Fitting an antibody to the DNA base-flipping protein YbaZ

A glutamine at the end of a helix sat in the middle of this site on YbaZ from Ventosimonas gracilis, where the starting antibody Fv reached it with both chains. All structures and outcomes here were predicted by computer, and none was tested in the lab.

Target: MLRDKPLSESQLNERHLRLYAALAQIPPGCVMSYGELAQQAGLGRAARWVGRVLAQLPDDSRLPWHRILRADGRLGLPADSPSARKQCERLRSEGVLVENGRVKGFKQDAP

Starting Fv: VH: QVQLQQSRAELARPGASVKMSCKASGYTFTHYLMQWVKQRPGQALEWIGYIFPREGYTKNNQKFKDKATLTADKSSSTAYMQLSSLTSDDSAVYYCARIDNNGTYWGQGTTLTVSS VL: DIVLTQSPAILSVTPGDSVSLSCRASQSVKRFFHWYQQRSHESPRLLITYTSRRASGIPSRFSGNGSGTDFTLNINSVETEDFGMYFCQQLKNARYTFGGGTKLEIK

A model of the two together, with the target as the first chain:
């Protein structure tokens, strides 16, 4: 599961909601980096903030947090953690090739 | 099993307001965006806006900012759209649709006719 | 706002023909770009997501490609059930605008 304490509703703001809306649109078998998700949500260069927000999603969230990777294609969760194992399993069930904590063939979108 | 059941056709006079509904079933209502789309006869689809039912957050196309108000009732899994200050230009079919990675779930549409 | 311009407005073909429908964006929209089909008196149906990914259940005769501002929907060997309207959609910055549509009709 995600590692961080979930945000309270009082901590949520428009930037969180933009991020959640963009995240919800990512289809099965598709992946993107934290930075790409930030740009899609109109947040500019906010990859670290995106990572922190996704780490705070509730354990039962249906948002596809598992489809978000580091820019180099690696899973952003600690290796061998239960959450990293779950992310890998969900990606594989969607037809994404994952080897050694890295999505095979991952490339960021060109401008 | 995912179904979006929209309310019945509406007939309204200019200047009135109408509120139409979209009842969701077969999935967790609060986990997906619900968008609304307008289509005049023989014309293109126009995006009105969306609502995030869990948070109540909405985002509207600027064209519809003062025309359409989007709300949701989590307890009944129902999204609503209120159209105000109706004119004949508002006569159209209105769809609700779940935004997701497959984009496959649309309501059947609600026809609004505005006539004097 | 990003404007999507579809061409041609009407495309008349015989079943078995292969066709390409064009959608041009007023600014770059990256990968979040969809194609929909709408048959007469029906709700829209998602065909292609993410520029080039077929939605579930969509036949392989449909394909999409493009980048930046120029996007294409291809239909290889049109079948009688393919006639109807086709719309493109972009999703940049969590805004969901549609193109004006292309009507695919029987010649």
């Amino acid at each position: 599961m995600l590692r961080d304490k979930p945000l309270s509703e009082s901590q949520l703001n428009e930037r969180h909601l933009r991020l959640y809306a963009a995240l919800a649109q990512i289809p099965p078998g598709c992946v993107m980096s934290y930075g790409e998700l930030a740009q899609q949500a109109g947040l500019g260069r906010a990859a670290r903030w995106v990572g922190r927000v996704l780490a705070q999603l509730p354990d039962d969230s249906r948002l596809p947090w598992h489809r978000i990777l580091r820019a180099d294609g690696r899973l952003g969760l600690p290796a061998d953690s239960p959450s990293a194992r779950k992310q890998c399993e969900r990606l594989r069930s969607e037809g994404v090739l994952v080897e050694n904590g890295r999505v095979k063939g991952f490339k960021q979108d060109a401008p | 099993q995912v179904q979006l059941q929209q309310s019945r056709a509406e007939l309204a006079r200019p200047g009135a307001s109408v509120k139409m509904s979209c009842k969701a079933s077969g999935y967790t209502f609060t986990h997906y965006l619900m968008q609304w789309v307008k289509q005049r006869p023989g014309q293109a689809l126009e995006w009105i806006g969306y609502i995030f039912p869990r948070e109540g957050y909405t985002k509207n196309n600027q064209k519809f900012k003062d025309k359409a108000t989007l709300t949701a009732d989590k307890s009944s899994s129902t999204a609503y759209m209120q159209l105000s200050s109706l004119t004949s230009d508002d006569s159209a079919v209105y769809y609700c649709a779940r935004i997701d990675n497959n984009g496959t779930y649309w309501g059947q549409g609600t026809t609004l006719t505005v006539s004097s | 706002d990003i404007v999507l311009t579809q061409s041609p407005a009407i495309l008349s073909v015989t079943p078995g023909d292969s066709v390409s429908l064009s959608c041009r964006a007023s600014q770059s929209v990256k990968r979040f770009f969809h194609w929909y089909q709408q048959r007469s008196h029906e709700s829209p149906r998602l065909l292609i997501t993410y520029t080039s990914r077929r939605a579930s259940g969509i036949p392989s005769r449909f394909s999409g490609n493009g980048s930046g501002t120029d996007f294409t929907l291809n239909i290889n060997s049109v079948e009688t059930e393919d006639f109807g309207m086709y719309f493109c959609q972009q999703l940049k910055n969590a805004r969901y605008t549609f193109g004006g549509g292309t009507k695919l009709e029987i010649k």

Numbering is sequential along each chain. Antibody residues are marked heavy or light; the rest, like that glutamine, Q25, belong to YbaZ. Each candidate was built on and compared with the template, the best design so far.

1. Swapping heavy Y to E at position 50 and light N to R at position 93 had a large negative predicted effect. The tyrosine had grazed A21, and the asparagine had shared a backbone hydrogen bond with Q40. No reliable complex emerged, leaving the cause unclear.

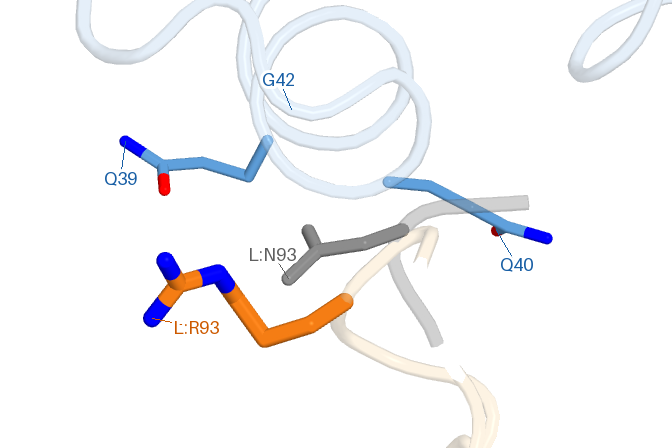
Light N to R at position 93 near Q39, Q40 and G42, with the old side chain gray, the new one orange and target residues blue. The close-ups each come from a single predicted structure, whose polar contacts are dashed; the description keeps to bonds found in a majority of the models.

2. With heavy I to S at position 99 and light R to I at position 53, the candidate was expected to be a weaker binder. The old side chains had rested against Q25 and C30, respectively. Losing either support might have mattered, but the new placement was too uncertain to say.

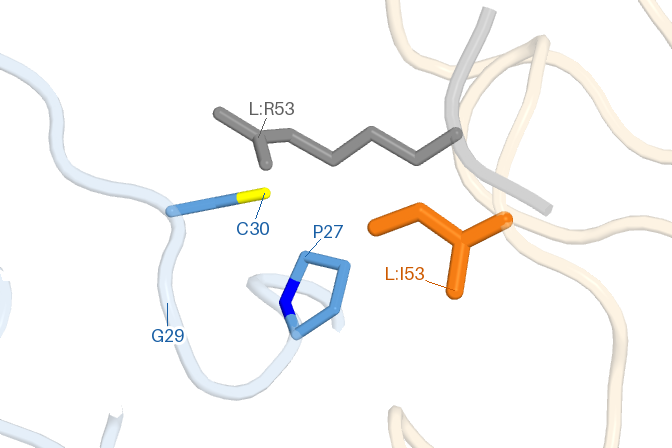
Light R to I at position 53 near P27, G29 and C30.

3. Light R to N at position 31 and light L to Q at position 91 gave an expected much weaker binder, without a dependable pose. Asparagine could not replace arginine's salt bridge to D109, and the other swap put a polar side chain where the backbone had bonded to Q40.

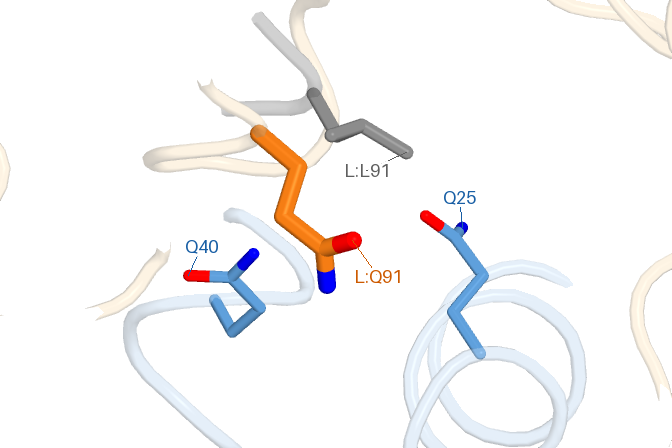
Light L to Q at position 91 near Q25 and Q40.

4. For heavy N to G at position 101 with light Y to F at position 96, the predicted effect was strongly positive. The asparagine had only skimmed the target, whereas the glycine formed a backbone hydrogen bond with A24. The phenylalanine lost tyrosine's hydrogen bond to Q25 but stayed against it, and the backbone of heavy I99 now bonded to Q25. Shedding bulk may have let the heavy loop settle closer. Both swaps entered the template.

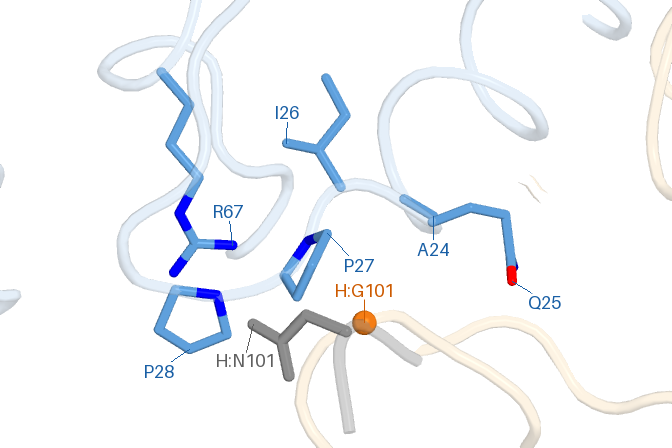
Heavy N to G at position 101 beside the stretch from A24 to P28.

5. Heavy G to S at position 101 plus light K to L at position 92 had a negative predicted effect. Serine kept the bond to A24, and leucine leaned on Q40, which lysine had hardly reached. These contacts did not explain the decline.

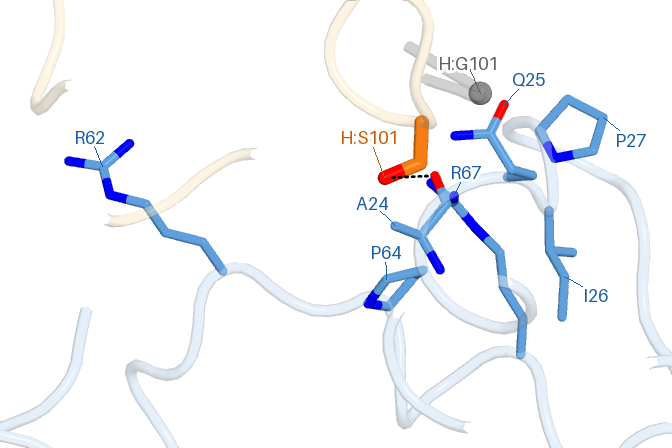
Heavy G to S at position 101 near A24, Q25, I26 and P27.

6. A much weaker binder was expected from light F to D at position 32 with light F to G at position 96. The first ring had nestled among Q25, I26, M32 and Q40, and the second against Q25. No credible complex was found, plausibly because the swaps stripped away that cover and put a charge beside nonpolar side chains.

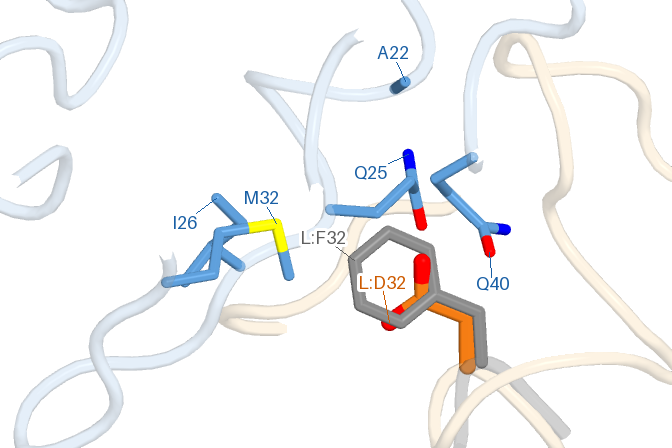
Light F to D at position 32, laid onto the template's pose near Q25, I26, M32 and Q40.

7. The predicted effect of heavy I to V at position 99 and light R to S at position 53 was negative. Valine only brushed Q25, without isoleucine's backbone bond. Arginine had lain along P27 and bonded to the P28 backbone, while serine made no lasting contact. Both replacements may have been too short.

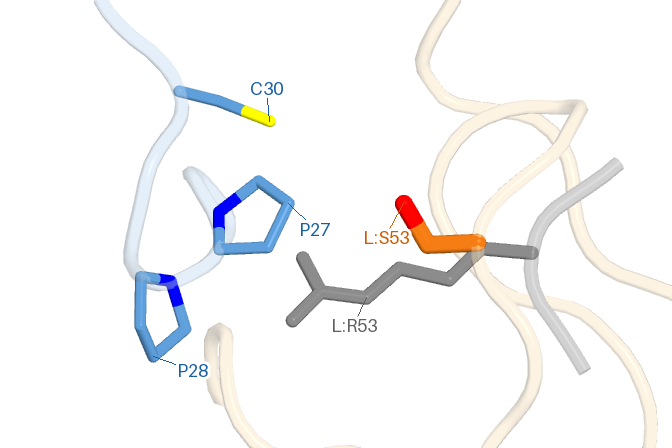
Light R to S at position 53 near P27, P28 and C30.

8. Light F to Y at position 32 and light A to G at position 94 left predicted binding about the same. Tyrosine's hydroxyl bonded to E36, but the ring left Q25 and I26. Glycine loosened alanine's contact with R18. Gains and losses may have cancelled.

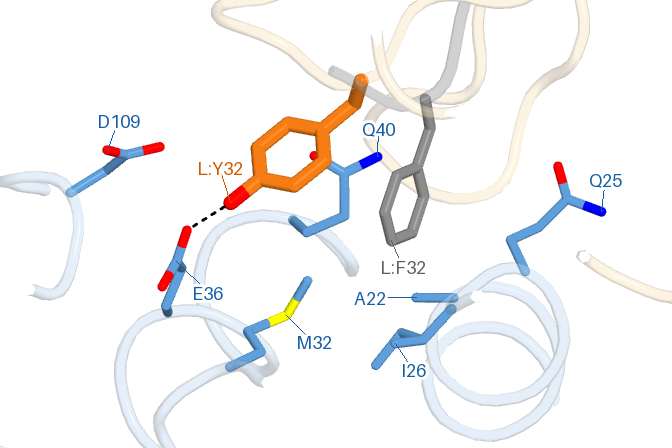
Light F to Y at position 32 near Q25, M32, E36 and Q40.

9. Heavy Y to S at position 32 with light K to T at position 30 had a neutral predicted effect. Serine gave up tyrosine's contact with R62, while threonine hydrogen-bonded to Q40, which lysine had merely grazed. Heavy I99 lost its bond to Q25.

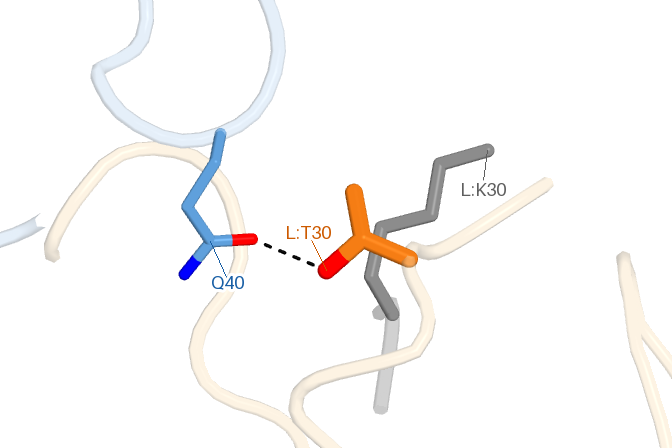
Light K to T at position 30 beside Q40.

10. Swapping heavy Y to L at position 57 and light K to G at position 30 produced an expected stronger binder. Tyrosine had touched L17; leucine reached L12 and N13 too, suggesting that a branched hydrocarbon suited this leucine-lined patch. Glycine, like lysine, scarcely met Q40. Elsewhere, heavy H31 bonded to the D60 backbone and heavy F52 moved from L17 to L63. The pair became part of the template, their separate contributions unknown.

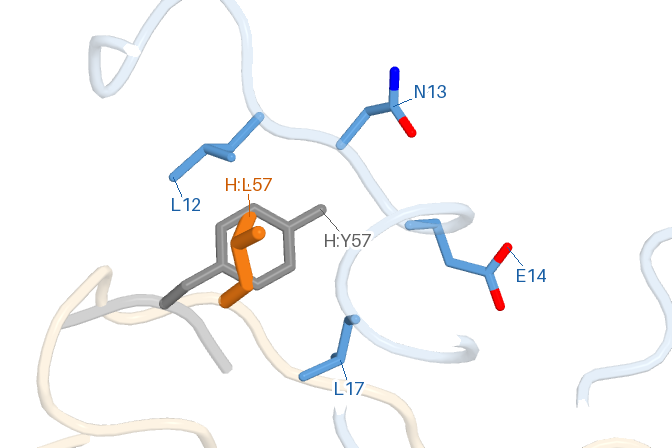
Heavy Y to L at position 57 near L12, N13, E14 and L17.

11. With heavy G to S at position 101 and light N to D at position 93, predicted binding hardly moved. Serine traded the A24 bond for one to the I26 backbone. Aspartate kept asparagine's contact with G42 and its bond to Q40, which ran between backbones and needed no side-chain amide.

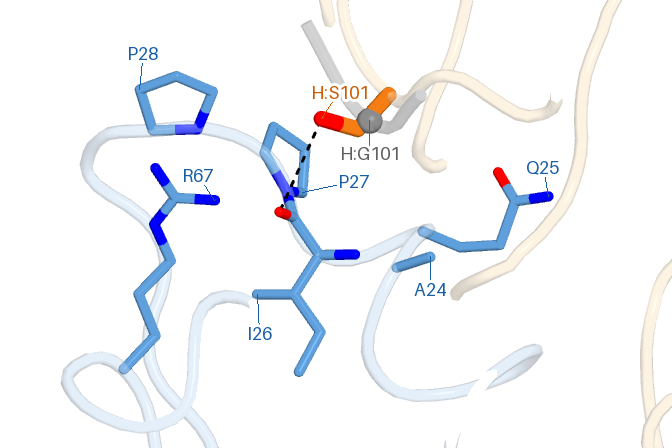
Heavy G to S at position 101 near A24, I26 and P27.

12. Heavy E to D at position 55 alongside heavy G to S at position 101 made little predicted difference. The shorter acid still touched L12. Serine again bonded to I26 instead of A24 and sat against Q25 and P27, apparently an even exchange.

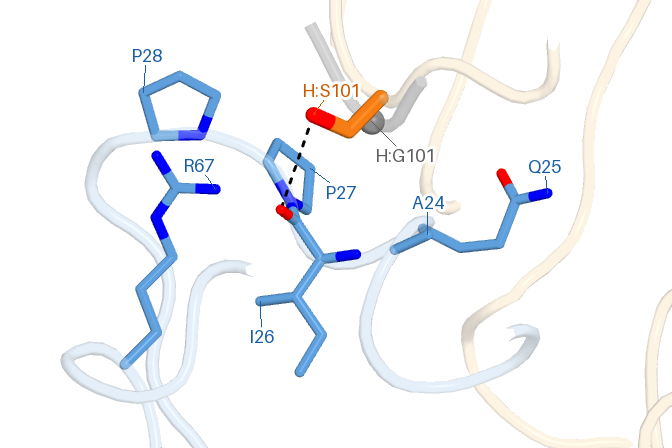
Heavy G to S at position 101 among A24, Q25, I26 and P27.

13. Heavy R to N at position 54 and light A to L at position 94 yielded an expected weaker binder. Asparagine lost arginine's salt bridge to D60 and contact with P58. Leucine extended from R18 to A21 and A22 but forfeited alanine's backbone bond with Q40. The added nonpolar contact apparently could not offset the lost polar links.

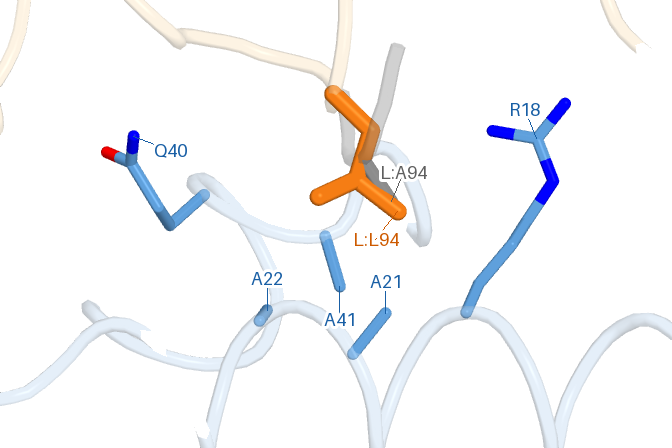
Light A to L at position 94 near R18, A21, A22 and Q40.

14. The predicted effect was neutral for heavy I to L at position 99 with light F to I at position 32. Leucine eased away from Q25. The new isoleucine kept Q25, M32 and Q40, exchanging I26 for A22, so an aromatic ring seemed optional there.

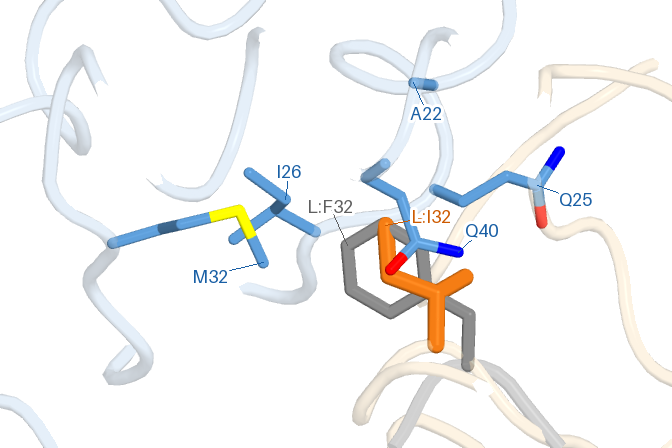
Light F to I at position 32 near A22, Q25, M32 and Q40.

15. Heavy I to L at position 99 and light L to V at position 91 were expected to bind much like the template. This time the heavy leucine met both Q25 and A21. Valine preserved the contact with Q25 and backbone bond to Q40, as might suit a conservative swap.

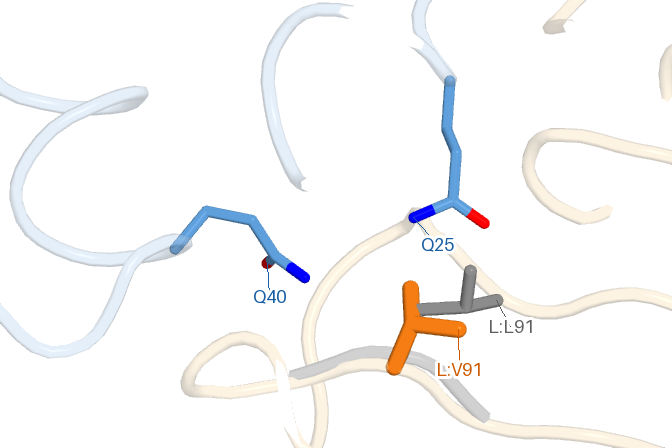
Light L to V at position 91 near Q25 and Q40.

16. Heavy G to S at position 101 with light A to G at position 94 brought no clear predicted change. Serine again bonded to I26 in place of A24. Glycine lost alanine's bond to Q40, and light R31 left D109, though a new bond from light N93 to the G42 backbone perhaps compensated.

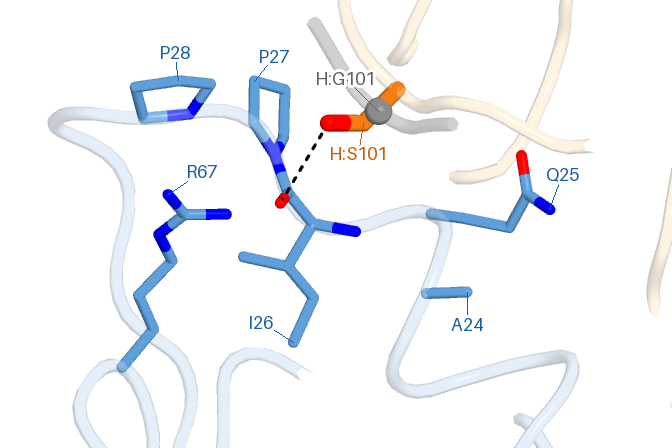
Heavy G to S at position 101 near A24, Q25 and I26.

Candidate 10 was the best overall, carrying heavy G101 and L57 with light F96 and G30. It had a confidently modelled interface and was expected to be a much stronger binder than the start.

Final Fv: VH: QVQLQQSRAELARPGASVKMSCKASGYTFTHYLMQWVKQRPGQALEWIGYIFPREGLTKNNQKFKDKATLTADKSSSTAYMQLSSLTSDDSAVYYCARIDGNGTYWGQGTTLTVSS VL: DIVLTQSPAILSVTPGDSVSLSCRASQSVGRFFHWYQQRSHESPRLLITYTSRRASGIPSRFSGNGSGTDFTLNINSVETEDFGMYFCQQLKNARFTFGGGTKLEIK

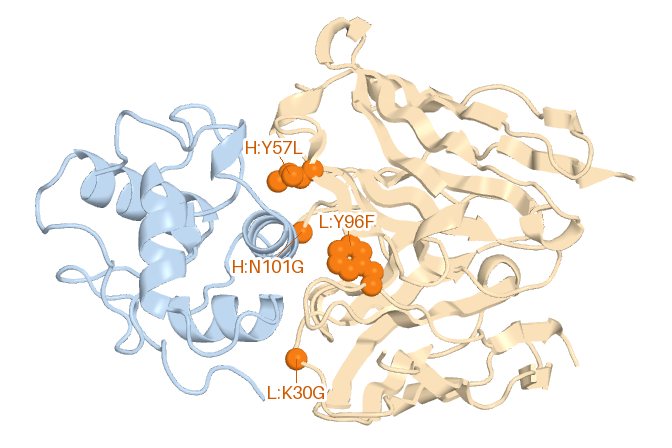
The final complex, with YbaZ pale blue, the Fv pale orange and side chains that differ from the start as orange spheres.

Since swaps came in pairs, the lessons for single positions are inferences. Around Q25, the predictions favored nonpolar cover: F, Y or I at light 32, L or V at light 91, F at light 96, and I or L at heavy 99. They favored a small residue at heavy 101, G or S, bonding to the backbone at A24 or I26, and leucine at heavy 57 against L12 and L17. Q40 was held largely by the backbone of light 91, 93 and 94, with A or G tolerated at 94.

At the rim, the predictions favored keeping arginine at light 53 for P27 and P28, at heavy 54 for D60 and, less certainly, at light 31 for E36 and D109. They argued against replacing those arginines, shrinking heavy 99, or trading the nonpolar side chains around Q25 for polar, charged or tiny ones.